The target is the osmotically inducible protein OsmC from a Bacteroidales bacterium.

Target sequence: MEMKISYEGKKKVNAEFNGQIIPTDQPLQAGGDGTAPAPFTLFLASIGTCAGVSVKSFCDQHSISSENITISQEMNYNYKTRLIDRIELKVHLPLDFPEKYKSAIINAVNLCAVNEHLKNPPLIETVTAMDA

Starting nanobody, numbered sequentially along the chain: QVKLQQSGGGLVQPGGSLRLSCAASESISGINFMGWYRQAPGNQRELVATISDGGSTLYADSVKGRFTISRDNAKNTVYLQMNNLEPGDTAVYYCNLLRESIRFFYVDYWGQGTQVTVSS

Predicted starting complex, target first:
């Protein structure tokens, strides 16, 4: 399976997969148009949205409403390494959420596909091809 | 995280001047962009002026020739000198710091806001 990466002028870089376009851009001050998130923002967002899908799926399986559930994602930047070194996902539960499911919902989040790929990272290789 | 403390502002008559200040809690040396935004009631926040780490400036058309942005890295402070003020300049002014924390990834930091009122 293949995802196509292409340019649309200035700082815009798009990904296309399964007939869907995922746009990226940069801020106006940095020479972009500010029309879409930066690429690294998509990486951070994938962590939180994967958690969200896992919570929704867990709730559906147990006939629990997820309507009043939200997730916040706190990220700590390490200025020495220039990396995010801690990410906290906080699942905000309504007061009537069943107590017996609190640990299980955390477990469901921790088993999401993005977390699995961070624990067992793929080999990333870069090559060049000369096309005519 | 970086904290931005604003000062200045207030009530001024048309044609008057004000100077806004914004002090950062950390060194601003190497900060990619610092600037000022403003927001009038019922409007979106708009860019007023920005200054790069290299000293390049960008101004909104509505303030060109009247406003001057500057930075003092030794004092960790950015300034907005506002001359010949007009009633249309009435807004809350926000200091902004934009840092490339990770390559091609910029994080915004904002001051608490300072009211500027130009009486007609």
């Amino acid at each position: 399976m293949e995802m196509k990466i292409s340019y649309e002028g200035k700082k815009k870089v798009n990904a296309e997969f399964n007939g869907q376009i995922i746009p990226t851009d940069q801020p106006l001050q940095a020479g972009g148009d500010g029309t879409a998130p930066a690429p690294f923002t998509l990486f951070l967002a994938s962590i939180g949205t994967c958690a969200g899908v896992s919570v929704k799926s867990f709730c559906d399986q147990h006939s629990i409403s997820s309507e009043n559930i939200t997730i916040s994602q706190e990220m700590n930047y390490n200025y020495k390494t220039r990396l995010i070194d801690r990410i906290e996902l906080k699942v905000h539960l309504p007061l009537d959420f069943p107590e017996k499911y609190k640990s299980a919902i955390i477990n469901a989040v921790n088993l999401c596909a993005v977390n699995e790929h961070l624990k067992n990272p793929p080999l990333i290789e870069t090559v060049t091809a000369m096309d005519a | 995280q970086v904290k931005l403390q604003q000062s200045g502002g207030g009530l001024v008559q048309p044609g008057g001047s004000l100077r806004l200040s914004c002090a950062a809690s950390e060194s601003i040396s190497g900060i990619n962009f610092m600037g000022w935004y403003r927001q009038a009631p019922g409007n979106q926040r708009e860019l007023v002026a920005t200054i790069s780490d290299g000293g390049s400036t960008l101004y909104a058309d509505s303030v060109k020739g009247r406003f001057t942005i500057s930075r003092d890295n030794a004092k960790n402070t950015v300034y907005l000198q506002m001359n010949n003020l007009e009633p249309g300049d009435t807004a809350v002014y926000y200091c902004n710091l934009l840092r490339e924390s990770i390559r091609f990834f910029y994080v915004d930091y904002w001051g608490q806001g300072t009211q500027v009122t130009v009486s007609s």

All structures and effects here come from a prediction model, so real binding may differ.

## Candidate 1

Problem: How does N96G+Y109F, in the binder's CDR3, compare with the starting design?

Solution: It is far inferior by the score. Binder N96 only grazes target Q29, while Y109 hydrogen-bonds to target Y79. Phenylalanine lacks the hydroxyl for such a bond, and glycine may loosen the loop's base, but the model cannot place the candidate reliably enough to tell.

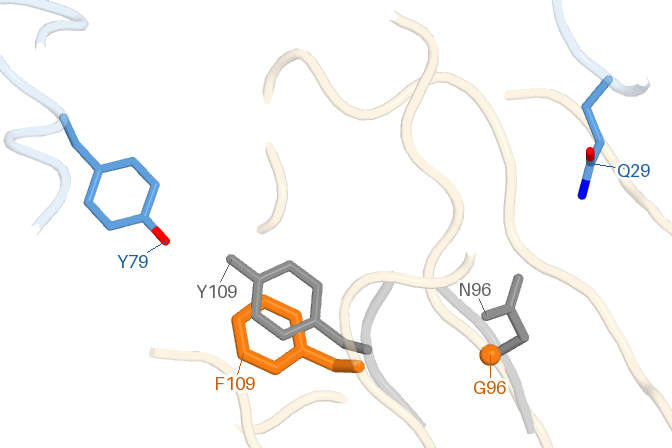
N96G+Y109F is overlaid on the earlier pose near target Q29 and Y79, with old side chains gray, new ones orange and target residues blue. Here and below, any dashes link polar atoms that lie close in one sampled model; some don't hold up in repeat predictions, and the text doesn't count them.

## Candidate 2

Problem: What does T50I+N96F, in CDR2 and CDR3, do to the starting design?

Solution: The predicted effect is strongly negative. Both original residues are small, polar and only just in reach of target Q29. Larger hydrophobic groups may crowd that area, though no dependable pose emerges to show it.

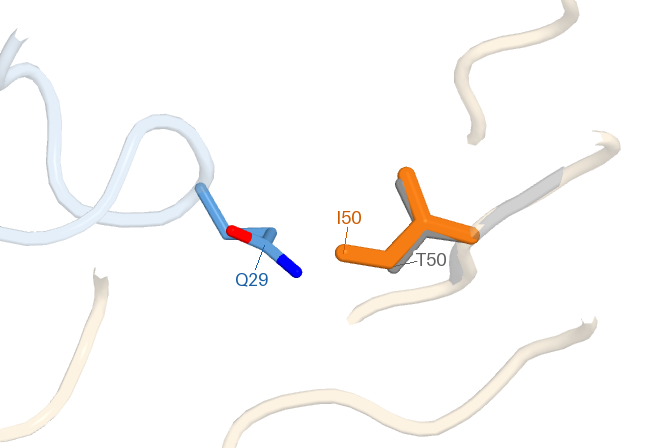
T50I is overlaid on the earlier pose beside target Q29.

## Candidate 3

Problem: How does the starting design respond to R99F+F105T in CDR3?

Solution: The candidate is expected to be a much weaker binder. Binder R99 packs against and hydrogen-bonds to target Y79, and F105 rests on the target's helical F40, T41 and L44. The mutations remove a hydrogen-bond donor and a large ring together, and the resulting pose is uncertain.

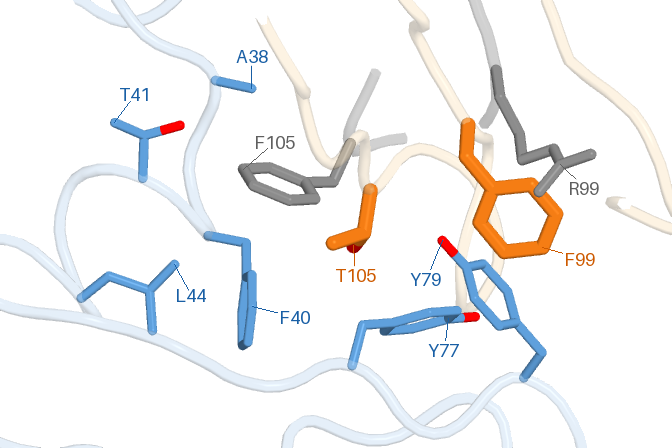
R99F+F105T appears with target F40, T41, L44 and Y79.

## Candidate 4

Problem: What follows from making S101L+Y106F in the starting CDR3?

Solution: This candidate is superior by the score and becomes the best design so far. Binder L101 keeps serine's packing and backbone hydrogen bond with target Y77 and adds a backbone bond to target R82, perhaps by settling the loop against these strands. F106 covers target P27 and A30 as tyrosine did, so the hydroxyl seems dispensable. Binder R99 stops packing on target Y79. Neither mutation can be credited separately.

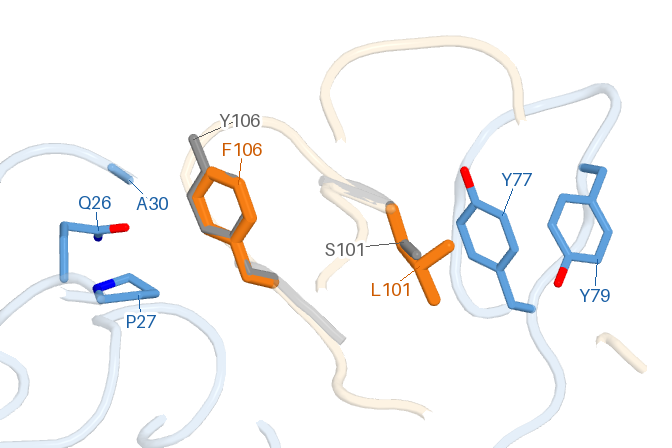
S101L+Y106F is shown with target P27, A30 and Y77.

## Candidate 5

Problem: How does F33L+F104L, in CDR1 and CDR3, compare with candidate 4?

Solution: A much weaker binder is expected, and its placement is unreliable. Binder F33 normally packs on target Q29, where a flat ring suits the flat amide. F104 bonds to target Q26 through its backbone, which leucine could also do, so lost ring bulk is a possible cause.

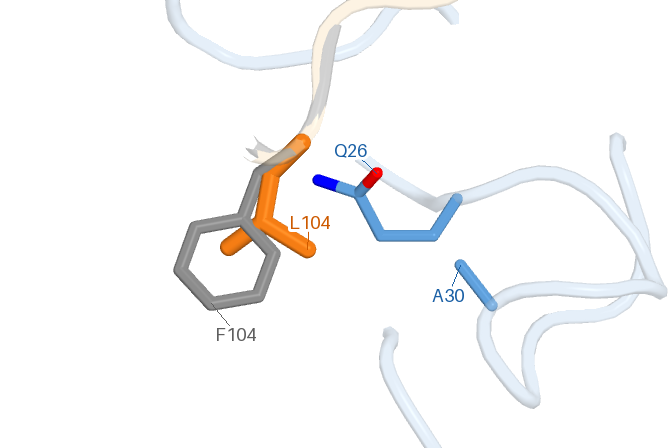
F104L is drawn near target Q26 and A30.

## Candidate 6

Problem: What if candidate 4 instead receives F33L+L98Q, in CDR1 and CDR3?

Solution: The predicted effect is strongly negative. Binder F33 and L98 both lie against target Q29, and L98 also meets target P27. A smaller residue and a more polar one may leave this target loop poorly supported, but no trustworthy pose confirms that.

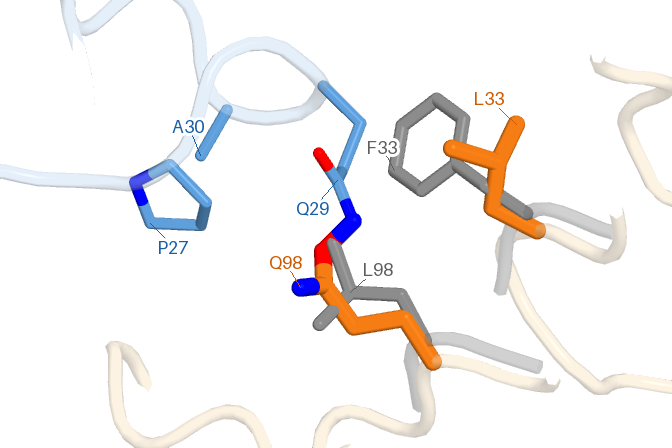
F33L+L98Q appears with target P27, Q29 and A30.

## Candidate 7

Problem: What does the single CDR3 mutation F105V do to candidate 4?

Solution: By the score, the result is far inferior. Binder F105 spans target F40, T41 and L44, whereas the valine candidate has no clear pose. Valine is hydrophobic too, so its short reach is the likely shortcoming.

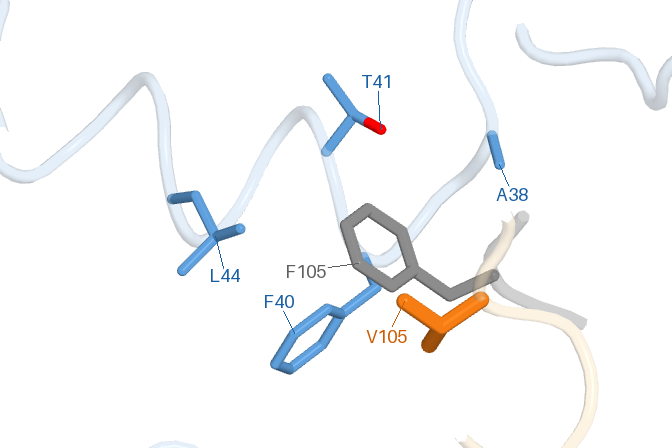
F105V is shown beside target F40, T41 and L44.

## Candidate 8

Problem: What does F105W do to candidate 4?

Solution: The predicted effect is positive, making this the best design so far. Binder W105 retains the packing on target F40 and L44, extends to target I84 and hydrogen-bonds to target T41. Tryptophan's broad ring and NH donor appear to suit a hydrophobic patch with one polar residue.

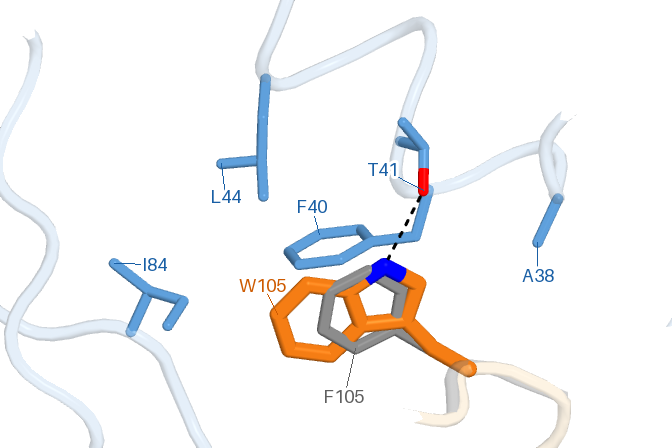
F105W is shown with target F40, T41, L44 and I84.

## Candidate 9

Problem: How does candidate 8 fare with E100W in CDR3?

Solution: It is expected to bind much more weakly. Binder position 100 makes a backbone hydrogen bond to target R82 both before and after, so the contacts do not explain the drop. Glutamate's negative charge may be useful near the arginine.

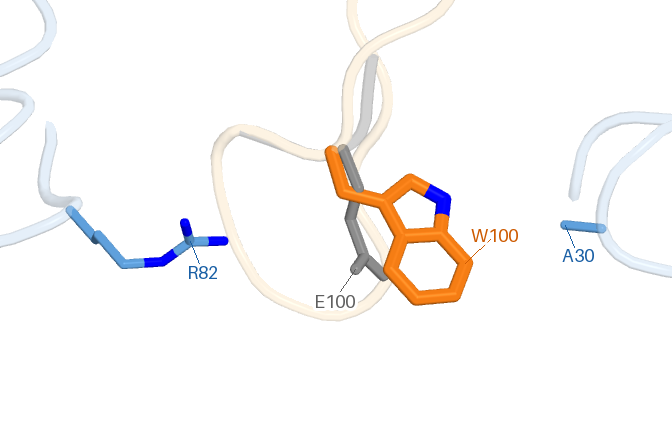
E100W is drawn with target A30 and R82.

## Candidate 10

Problem: How does L98Q+R99S in CDR3 compare with candidate 8?

Solution: It is inferior by the score. Binder Q98 keeps leucine's packing on target P27 but loses Q29, and S99 gives up arginine's faint contact with target Y79. Binder F33 and L58 gain packing on target A30 and L28 respectively, evidently without compensating.

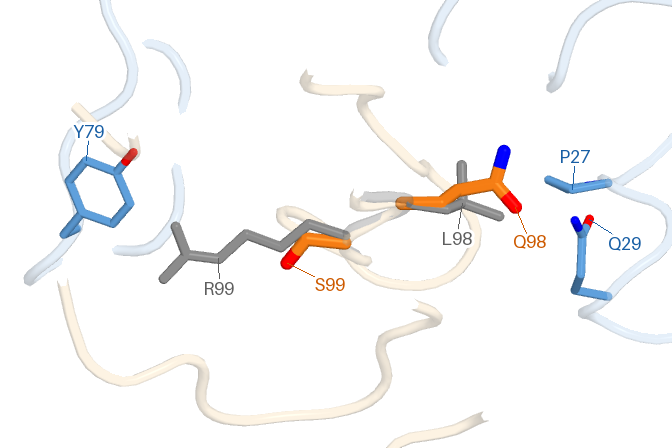
L98Q+R99S appears with target P27, Q29 and Y79.

## Candidate 11

Problem: What happens when candidate 8 receives W105L?

Solution: The predicted effect is strongly negative. Binder L105 packs only on target F40, losing L44, I84 and the hydrogen bond to T41. Binder I102 picks up target I84, but L101 loses its backbone bond to target R82. Like valine, leucine seems unable to cover the patch as an aromatic ring does.

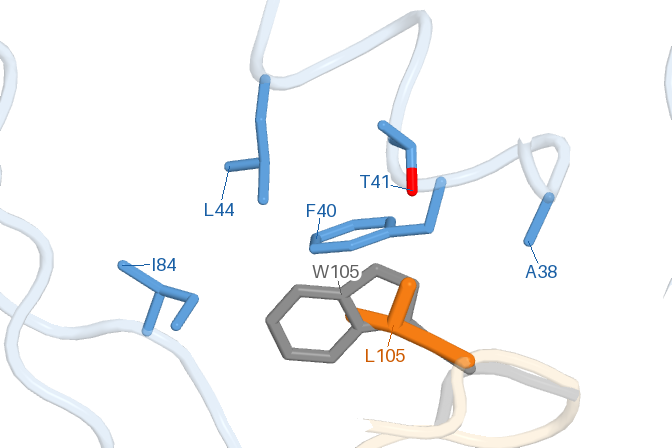
W105L is shown beside target F40, T41, L44 and I84.

## Candidate 12

Problem: What does E100P+F104M in CDR3 do to candidate 8?

Solution: A weaker binder is expected. The backbone bonds from binder positions 100 and 104 to target R82 and Q26 persist. M104 adds packing on Q26, and binder L47 gains target L28, so the contacts leave the decline unexplained. Lost charge or proline's rigidity could contribute.

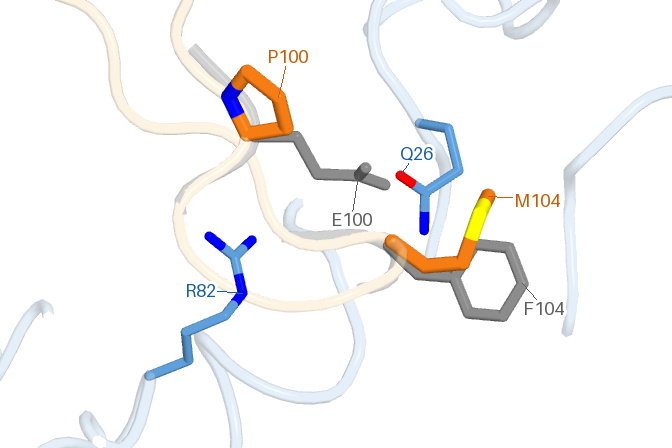
E100P+F104M is drawn with target Q26 and R82.

## Candidate 13

Problem: How does L101E+I102V in CDR3 compare with candidate 8?

Solution: The score rates it inferior. Binder E101 keeps both interactions with target Y77 but loses the backbone bond to target R82. The shorter V102 still meets Y77 but no longer reaches target F40. Binder W105 also loses target I84, while R99 gains a hydrogen bond to target Y79. Thinner hydrophobic packing probably outweighs that gain.

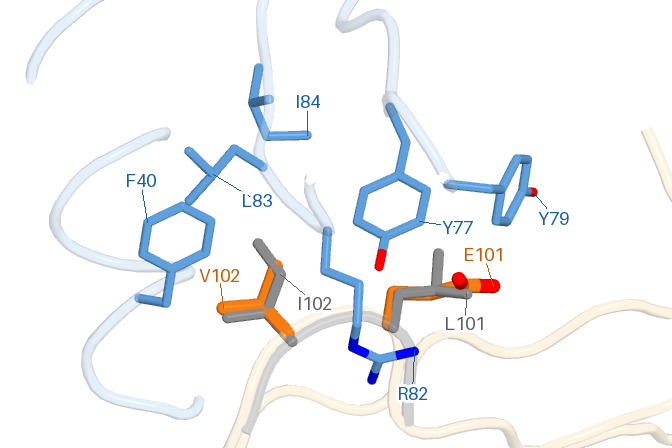
L101E+I102V appears with target F40, Y77, R82 and I84.

## Candidate 14

Problem: How does candidate 8 respond to F33L+L98S, in CDR1 and CDR3?

Solution: It is expected to be a far weaker binder. Binder L33 still packs on target Q29, while S98 trades packing on target P27 and Q29 for backbone and side-chain hydrogen bonds to Q29. Binder F106 gains contact with Q29, but framework Y37 loses its hydrogen bond to it and T50 its packing. The new bonds seem a poor substitute for the original arrangement. F33L accompanies a large drop each time, though it is never tested alone.

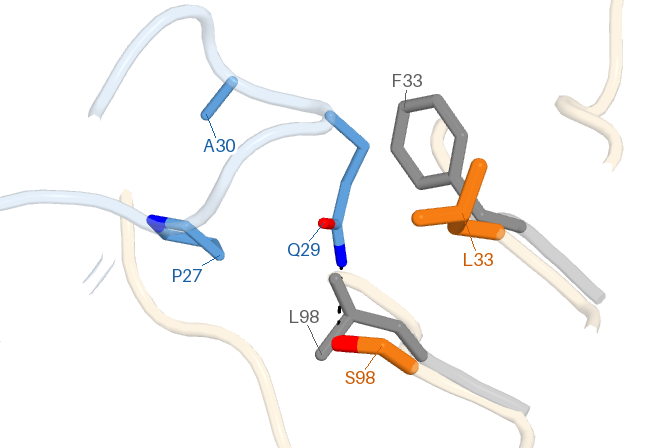
F33L+L98S is shown with target P27, Q29 and A30.

## Candidate 15

Problem: What does F106T in CDR3 do to candidate 8?

Solution: The predicted effect is negative. Binder F106 packs on target P27 and A30, whereas T106 merely brushes P27. Aromatic rings stack well on proline, and threonine is probably too small to replace one.

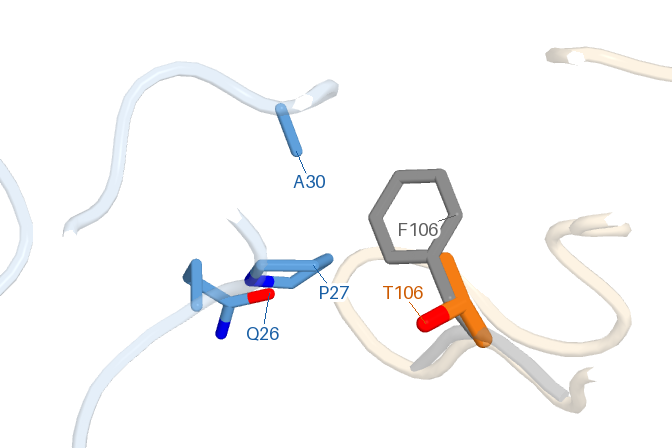
F106T is drawn beside target Q26, P27 and A30.

## What the predictions favor

The best design overall is candidate 8, carrying S101L+F105W+Y106F. It is far superior to the start by the score, with moderate confidence in its modelled interface.

Final sequence: QVKLQQSGGGLVQPGGSLRLSCAASESISGINFMGWYRQAPGNQRELVATISDGGSTLYADSVKGRFTISRDNAKNTVYLQMNNLEPGDTAVYYCNLLRELIRFWFVDYWGQGTQVTVSS

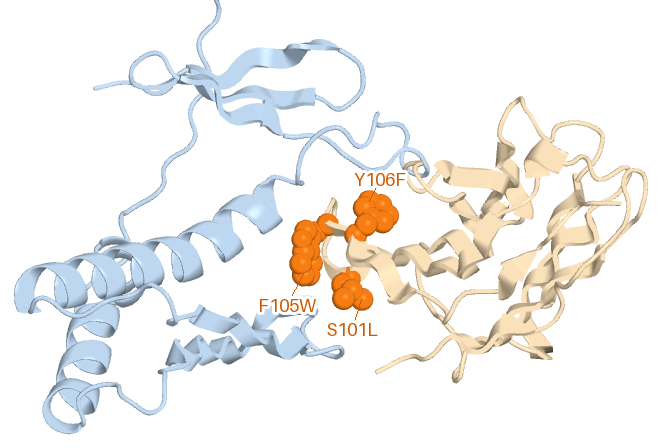
The whole final complex shows the target in pale blue, the binder in pale orange and the changed side chains as orange spheres.

The predictions favor a large aromatic residue at binder position 105, with tryptophan best among those tried, covering target F40, L44 and I84 and bonding to T41. Binder L101 and I102 extend the hydrophobic surface onto target Y77 and F40, while the backbones of E100, L101 and F104 hydrogen-bond to target R82, Y77 and Q26.

At the target loop containing P27, Q29 and A30, they favor an aromatic ring at binder 106 and the original arrangement of F33, Y37, T50 and L98 around Q29, although the evidence for that arrangement comes from paired mutations.

They disfavor smaller side chains at binder 105 and 106, tryptophan at 100, and combinations that put leucine at 33 or a polar residue at 98. New hydrogen bonds do not appear to repay lost hydrophobic packing.